# Fitting an antibody to a DUF982 protein

A tryptophan sits in a loop at the very start of our target, a DUF982 domain-containing protein from Rhizobium. Together with nearby helices, that loop forms the site facing our binder, an antibody Fv.

The target sequence: MQWWKQPVIIKTNRLGERMVIESTEGATDFLLSHWPQNSSGYAFTAAKVVLLEAFDGKRQWPDARQALIAALNEANIAFSEG

The starting design: VH: QVQLQQSGPGLVKPSGTLSLTCAVSGASISNGAWWSWVRQSPGRGLEWIGGIFFSVMIKYSPSLKSRVTMSVDQPKNQFSLHLTSVTAADTAVYYCARLEGRTVYWGQGTLVTVSS VL: DIQLTQSPSSLSVSVGDRVTITCRASQAIDFNLAWYQQKPGKAPKLLLYAADKLQSGVPSRFSGSGSGTDFTLTISSLQPEDFATYYCQHQNGLPFFGGGTKVEIK

The predicted pose of the binder on its target:
């Protein structure tokens, strides 16, 4: 588990629902299993590559976190930075 | 509510293959989690064998990599361990485990003895 | 490969003692270290993750510290149920365990 010192708190479109991303594994699960349809672009594709490299130990948590944030911004998904 | 039920033979002949299966209930094997095998020799420490993050990555301990294979049977919601060319040094209690976020779920453990 | 060296390998202690267990990584692993407790015949139990974060349901007498290569687990006042073997585990690609520290009654 590659833990993050600063989480990303994703606000879903449902009232009162939040997803706390505190690891590279959690970020990867969100991208693969919880990503809204028709919200994928360059930053989403780049985030998948960065997360895979972090899984492989080639990148550390700040790179993984920033890649997720860039994809969230591209998709207009609301979040807070912990 | 997540439960991991282990199965497989508790006795294996030297040079044979150790084969264990972990049946998962209360969660899908395809959910974002590490599905792992860990072993512990009698009176010794824990040893990580390998792990699968479904559809993303498989990792094996470098010391076992040449002899270990892990697999997923998605229709049966199970994952398995195969360790070839076993010796007495592979005698251990084997655990399957699920790591999801901060939560770890363990199988009941299976003592596997390598003996002629 | 990153090796974890735990010390001591065993402790003989009394109820109420302050117990300190160390784990040293052969390379920097930032804060990616977990601590487990294991009692005979049982699966390991997660105590702490991310070096210093207490798992839900774990008593506050357990605490962790450290980053980089040097980590400690502390039990502020040992209770009878705390006699067990303790393992550190890291995640920097490969989640190896330390060799364990057996905490036993004096």
């Amino acid at each position: 588990m590659q833990w993050w010192k600063q989480p990303v708190i994703i606000k879903t479109n449902r009232l009162g629902e939040r997803m706390v991303i505190e690891s590279t594994e959690g970020a990867t699960d969100f991208l693969l299993s919880h990503w809204p349809q028709n919200s994928s672009g360059y930053a989403f594709t780049a985030a998948k590559v960065v997360l895979l490299e972090a899984f492989d130990g080639k990148r550390q948590w700040p790179d993984a976190r920033q890649a997720l944030i860039a994809a969230l911004n591209e998709a207009n998904i609301a979040f807070s930075e912990g | 509510q997540v439960q991991l039920q282990q199965s497989g033979p508790g006795l294996v002949k030297p040079s044979g293959t150790l084969s264990l299966t972990c049946a998962v209930s209360g969660a899908s094997i395809s959910n974002g989690a590490w599905w792992s095998w860990v072993r512990q020799s009698p009176g010794r420490g824990l040893e990580w064998i390998g792990g699968i993050f479904f559809s993303v990555m498989i990792k094996y301990s470098p010391s076992l990599k040449s002899r270990v294979t892990m697999s997923v049977d998605q229709p049966k919601n199970q994952f398995s361990l195969h360790l070839t060319s076993v010796t007495a040094a592979d005698t251990a209690v084997y655990y399957c485990a699920r790591l999801e976020g901060r939560t770890v779920y363990w199988g009941q453990g299976t003592l596997v003895t390598v003996s002629s | 490969d990153i090796q974890l060296t735990q010390s001591p390998s065993s402790l003989s202690v009394s109820v109420g003692d302050r117990v300190t267990i160390t784990c040293r990584a052969s390379q920097a692993i930032d804060f990616n270290l977990a601590w487990y407790q294991q009692k005979p015949g049982k699966a390991p139990k997660l105590l702490l993750y991310a070096a210093d974060k207490l798992q839900s349901g774990v008593p506050s007498r357990f605490s962790g510290s450290g980053s980089g290569t040097d980590f400690t687990l502390t039990i502020s006042s040992l209770q009878p149920e705390d006699f067990a073997t303790y393992y550190c585990q890291h995640q920097n690609g490969l989640p190896f365990f330390g060799g364990g520290t057996k905490v036993e009654i004096k």

Every structure and binding outcome here is computed, with nothing measured at the bench. Numbering is sequential along each chain, not by an antibody scheme. Binder residues carry VH or VL, and unlabelled residues belong to the target.

At the start, that tryptophan, Trp3, is surrounded by VL Phe31, VL Tyr49, VL Ala50 and VH Arg102, which also forms a salt bridge with Glu22. On the helical side, VH Trp34, VH Phe53, VH Val56 and VH Met57 gather around Phe55. Each variant is built on the best design so far and compared with it.

## The helical face

Q: Is the VH M57N variant predicted to outperform the starting design at binding?

A: No, it underperforms by a wide margin. VH Met57, in CDR-H2, rests against Phe55, whereas with asparagine the complex cannot be modelled with confidence. A short, polar amide is probably a poor substitute for a flexible, greasy chain beside an aromatic ring. Methionine stays.

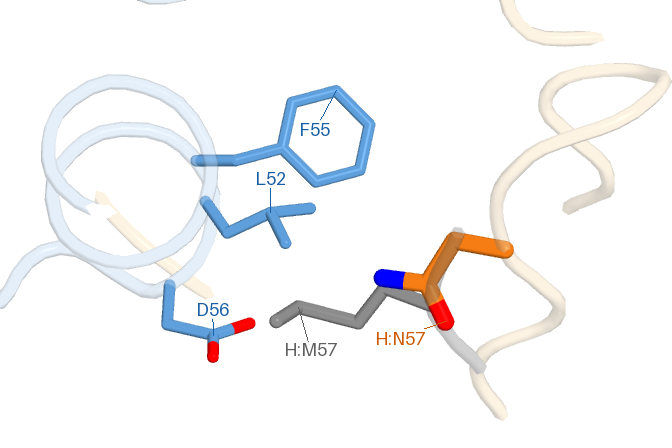
VH M57N near Leu52, Phe55 and Asp56, with the old side chain in gray, the new one in orange and target residues in blue. These views use one predicted model apiece and draw its polar contacts as dashes; the text follows the consensus of the predictions, so the two can differ.

Q: Does VH W35L/F54L improve or worsen predicted binding?

A: It improves it. VH position 35, in CDR-H1, has no consistent target contact before or after. In CDR-H2, VH Phe54 has none either, but leucine there lies against Asp29, and neighbouring VH Phe53 gains Thr28. Smaller side chains may let the loops settle closer to the helix, though neither change can be credited alone. Both carry forward.

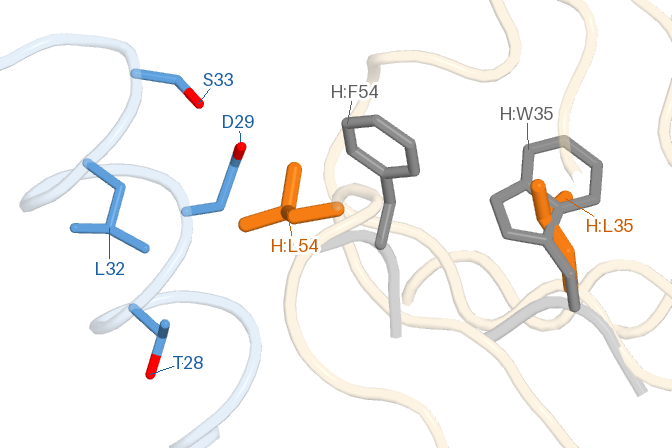
VH W35L/F54L, shown with Thr28, Asp29, Leu32 and Ser33.

## Around the N-terminal loop

Q: Is VL N32Q a predicted gain, a loss or neutral for binding?

A: A gain. VL Asn32, in CDR-L1, only grazes Met1, Gln2, Trp3 and Gln60. Glutamine fits against Gln2 and Trp3 and hydrogen-bonds to the Trp3 backbone. Its extra methylene seems to bring the same amide chemistry within reach of the loop. This change joins the best design so far.

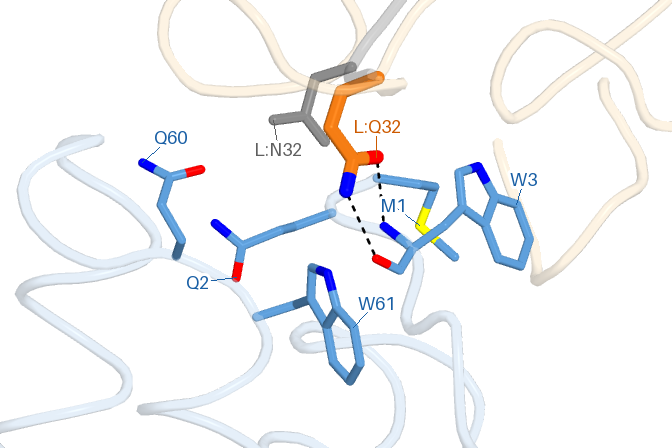
VL N32Q beside Met1, Gln2, Trp3, Gln60 and Trp61.

Q: Would switching to the VH G101R variant improve our modelled hit?

A: No, it's a lateral change. VH Gly101, in CDR-H3, skims Met1 and Trp3. Arginine does likewise and also brushes Val20, while a contact between VH Leu54 and Thr28 drops out. The long, charged side chain apparently finds no firm partner, and glycine stays.

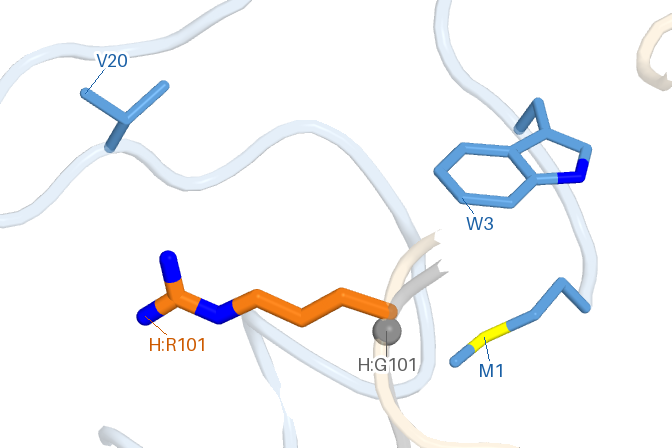
VH G101R with Met1, Trp3 and Val20.

Q: If we make VH G101L together with VL F31W, do we lose predicted affinity?

A: Yes, affinity falls. VH Leu101 presses against Met1, Trp3 and Glu22, where glycine made only light contact. In CDR-L1, VL Trp31 keeps phenylalanine's contacts with Trp3, Lys5 and Trp61 and adds Trp4. These richer contacts don't explain the loss. Added bulk might crowd the loop, but we cannot tell which change is responsible. Neither is kept.

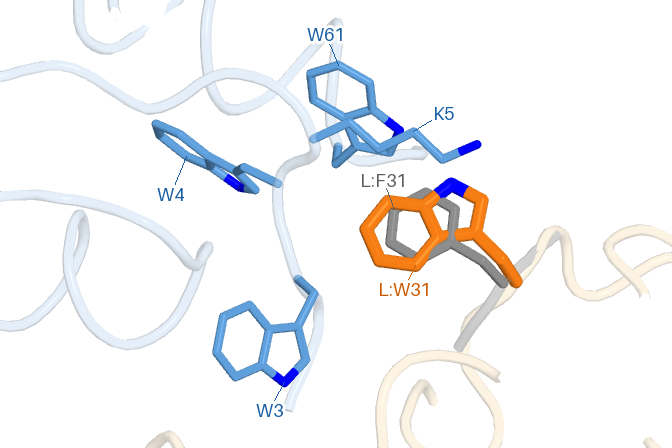
VL F31W among Trp3, Trp4, Lys5 and Trp61.

## The rim near Asp29 and Phe55

Q: Is VH N31S with VL G93A expected to hurt binding?

A: No, binding is essentially unchanged. VH position 31, in CDR-H1, grazes Asp29 as either asparagine or serine. In CDR-L3, VL Ala93 keeps glycine's faint contact with Phe55 and also brushes Gly57. Such small changes at the edge probably offer little to gain or lose, and we leave them behind.

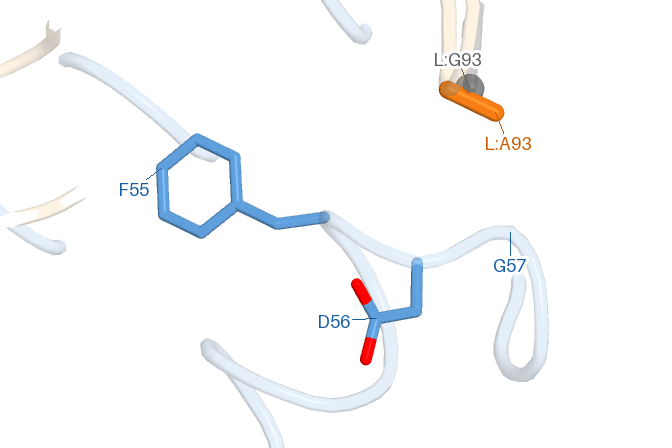
VL G93A near Phe55, Asp56 and Gly57.

Q: Does the variant combining VH K59W and VL N92H outperform the best design so far in predicted binding?

A: No, it underperforms. In CDR-H2, VH Lys59 hydrogen-bonds to the Phe55 backbone; tryptophan instead leans on Leu52 and Phe55 and bonds to Asp56. In CDR-L3, VL Asn92 touches Gln2; histidine turns to Gln60 and bonds to the Gly57 backbone.

Elsewhere, VH Met57 gains Thr28, VL Asp30 bonds to Trp61, and VL Gln91 rests against Met1. However, VL Gln91 loses its backbone hydrogen bond with Met1, and the salt bridge between VH Arg102 and Glu22 breaks. Those lost polar links may outweigh the additions. Both changes are dropped.

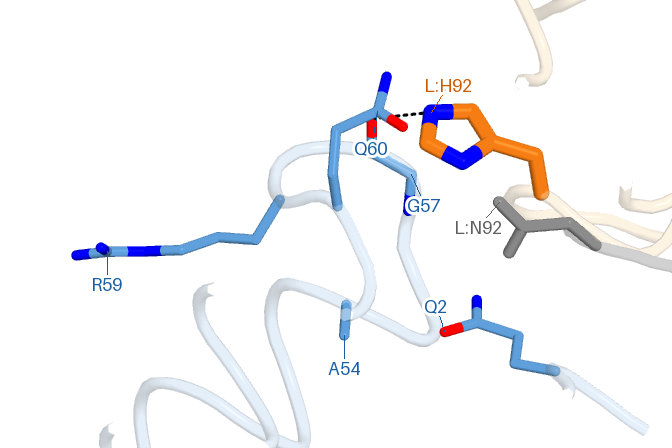
VL N92H with Gln2, Ala54, Gly57, Arg59 and Gln60.

## Where CDR-L1 and CDR-L3 meet the target

Q: Does VL Q32K improve or worsen modelled binding?

A: It worsens it sharply. Glutamine's packing with Gln2 and Trp3 disappears, along with its bond to the Trp3 backbone, and lysine merely skims Gln60 and Trp61. Lysine is long enough, so this CDR-L1 position seems to need a neutral amide as well as reach. Glutamine stays.

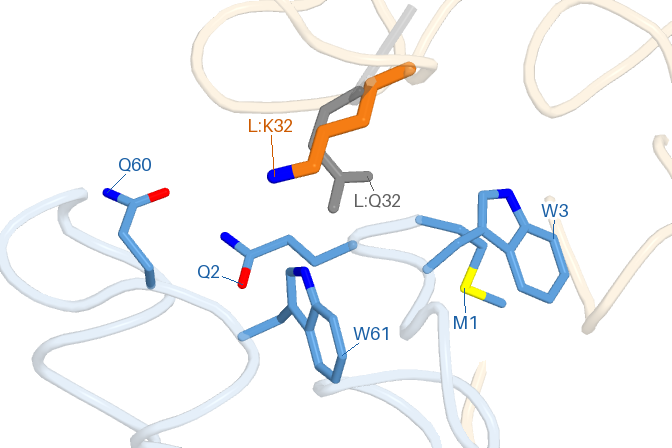
VL Q32K beside Met1, Gln2, Trp3, Gln60 and Trp61.

Q: How should we label VL D30G/G93H for predicted binding: gain, loss or neutral?

A: Neutral. In CDR-L1, VL Asp30 only brushes Trp61, and glycine has no lasting contact. VL His93 does much more than glycine did, lying against Asp56 and Gly57 and hydrogen-bonding to the backbones of Phe55 and Asp56. Exposed bonds may do little more than replace bonds to water, or the changes may cancel. Neither carries forward.

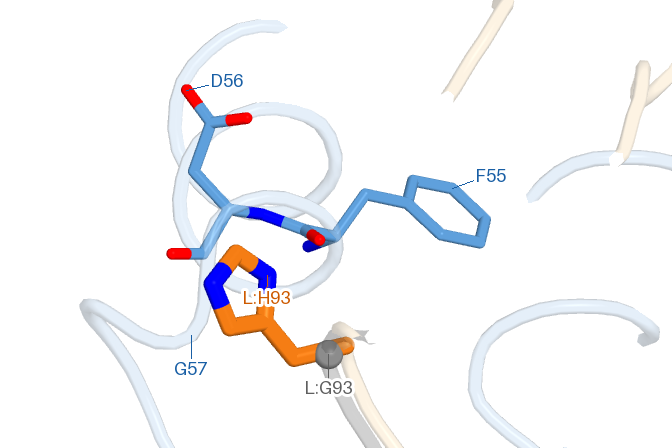
VL G93H alongside Phe55, Asp56 and Gly57.

Q: Would swapping the best design so far for the VL Q91S/N92D variant improve our computed hit?

A: Yes, an improvement. In CDR-L3, VL Ser91 preserves glutamine's backbone-to-backbone bond with Met1 and adds a side-chain bond to the same backbone. VL Asp92 keeps asparagine's contact with Gln2 and now hydrogen-bonds to it. A compact hydroxyl and a carboxylate plausibly suit the exposed polar groups at the chain's tip. The credit belongs to the pair, and both are kept.

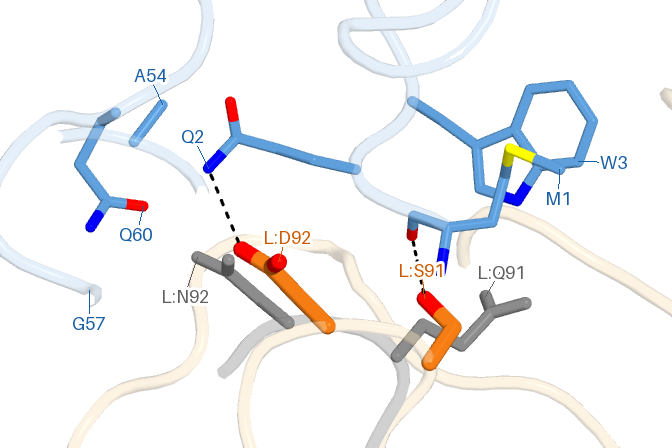
VL Q91S/N92D with Met1, Gln2, Trp3, Ala54, Gly57 and Gln60.

Q: If we make VL D30G/Q32T, do we lose modelled affinity?

A: Yes, it falls steeply. VL Asp30 had grazed Trp61 and VL Gln32 had held Gln2 and Trp3; now no reliable binding arrangement emerges. VL D30G was tolerated in an earlier pairing, so suspicion falls on threonine, which may be too short to reach the Trp3 backbone. It is not tested alone, however. We discard both.

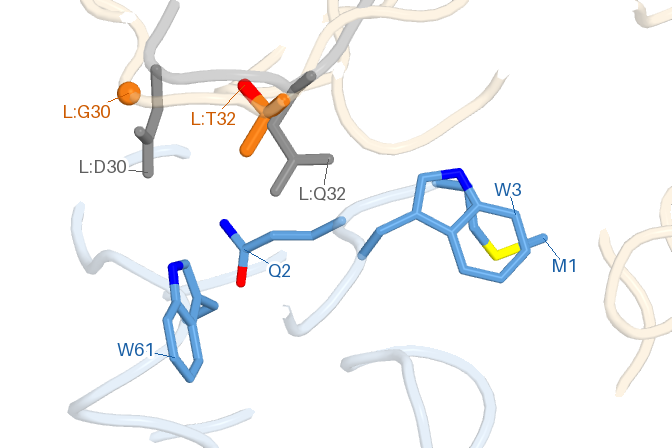
VL D30G/Q32T, shown with Met1, Gln2, Trp3 and Trp61.

Q: Is VL Y49L/S91Y predicted to hurt binding?

A: Yes, it hurts, and the antibody docks differently. The framework residue VL Tyr49 had flanked Trp3, but leucine meets Tyr42. VL Tyr91 gives up serine's bonds to Met1, lying along Ser40, Gly41 and Tyr42 and bonding to the Ser40 backbone. Removing a ring beside Trp3 while adding one beside Met1 may spoil the original fit. Neither change stays.

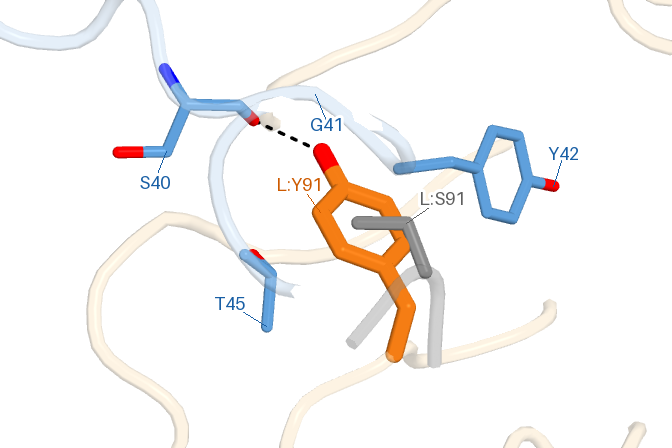
VL S91Y with Ser40, Gly41, Tyr42 and Thr45, the old binder overlaid on the new pose.

## Aromatic contacts and their neighbours

Q: Is the VL F31H/D92G variant expected to outperform the best design so far at binding?

A: No, it underperforms. VL His31 retains phenylalanine's contacts with Trp3, Lys5 and Trp61 and adds a bond to the Trp3 backbone. VL Gly92 loses aspartate's hydrogen bond and packing with Gln2, only skimming Met1 and Gln2. Either that lost grip or a more polar ring among the tryptophans could be the cost. Both are set aside.

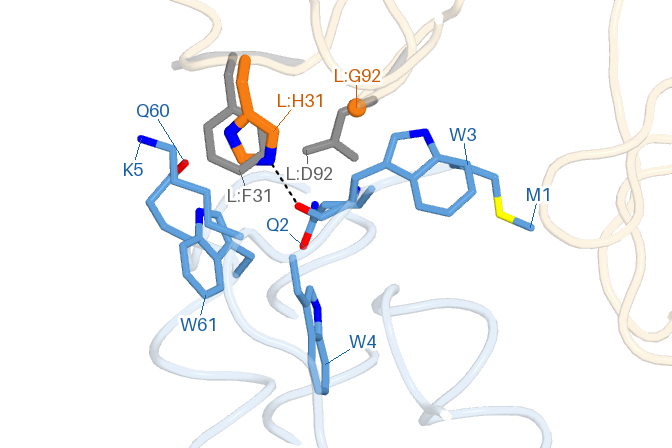
VL F31H/D92G with Met1, Gln2, Trp3, Trp4, Lys5, Gln60 and Trp61.

Q: Does VH F53I with VL F31H improve or worsen predicted binding?

A: It worsens it greatly. In CDR-H2, VH Phe53 spans Glu25, Thr28 and Phe55, while isoleucine reaches only Phe55. VL His31 again bonds to the Trp3 backbone and touches Lys5 and Trp61, but no longer packs with Trp3.

VH Trp34 also loses its Glu25 hydrogen bond and its Phe55 contact, and VH Leu54 leaves Asp29. In exchange, VH Asn31 meets Leu32 and bonds to Ser33 through the backbone, and VH Val56 touches Phe55. The broad ring of VH Phe53 may organise this patch, though the effects cannot be separated. Both phenylalanines stay.

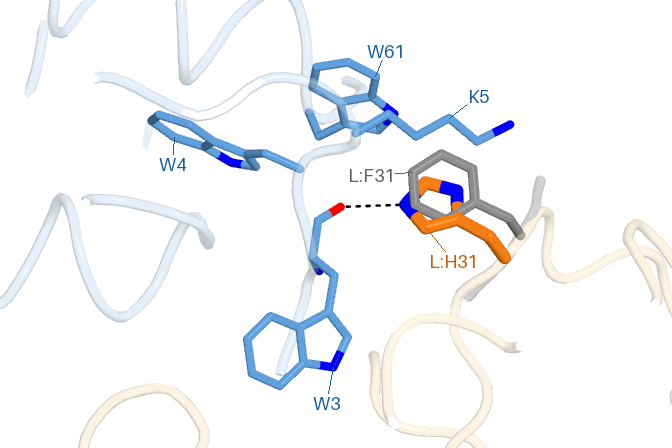
VL F31H among Trp3, Trp4, Lys5 and Trp61.

Q: In the model, is VH L54M a gain, a loss or neutral for binding?

A: Neutral. Methionine keeps leucine's contact with Asp29 and extends to Leu32. Either aliphatic side chain appears to suit this CDR-H2 position, with no clear reward for extra reach. Leucine stays.

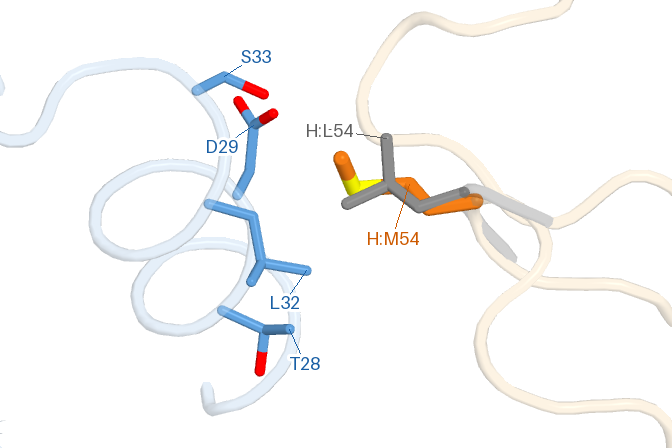
VH L54M with Thr28, Asp29, Leu32 and Ser33.

## What this target wants

The overall best design carries VH W35L/F54L and VL N32Q/Q91S/N92D. It is predicted to bind far better than the starting design, with a confidently modelled interface.

Its sequence: VH: QVQLQQSGPGLVKPSGTLSLTCAVSGASISNGAWLSWVRQSPGRGLEWIGGIFLSVMIKYSPSLKSRVTMSVDQPKNQFSLHLTSVTAADTAVYYCARLEGRTVYWGQGTLVTVSS VL: DIQLTQSPSSLSVSVGDRVTITCRASQAIDFQLAWYQQKPGKAPKLLLYAADKLQSGVPSRFSGSGSGTDFTLTISSLQPEDFATYYCQHSDGLPFFGGGTKVEIK

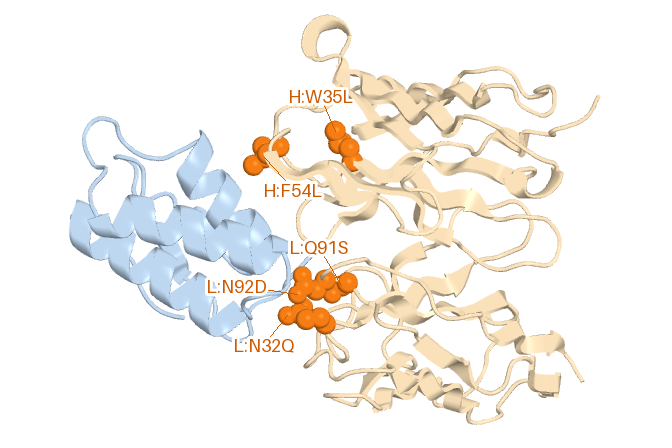
The final complex, with the target in pale blue, the binder in pale orange and side chains that differ from the start as orange spheres.

At the N-terminal loop, the predictions favor aromatic packing combined with well-placed hydrogen bonds. VL Phe31 and VL Tyr49 flank Trp3, and VL Gln32 supplies a neutral amide long enough to reach its backbone. Short polar side chains, VL Ser91 and VL Asp92, hold Met1 and Gln2, while positively charged VH Arg102 pairs with Glu22.

On the helices, they favor hydrophobic cover for Phe55 from VH Trp34, VH Phe53 and VH Met57, with VH Lys59 bonding to its backbone. VH position 54 suits leucine or methionine, in designs that also carry VH Leu35.

The clearest things to avoid are asparagine at VH 57 and lysine at VL 32. Replacing the aromatics at VH 53, VL 31 or VL 49 also looks risky, although each was changed only alongside another residue. Extra contacts at VH 101 or VL 93 bring no predicted benefit in these variants, so the predictions favor protecting the core contacts over adding bulk at the rim.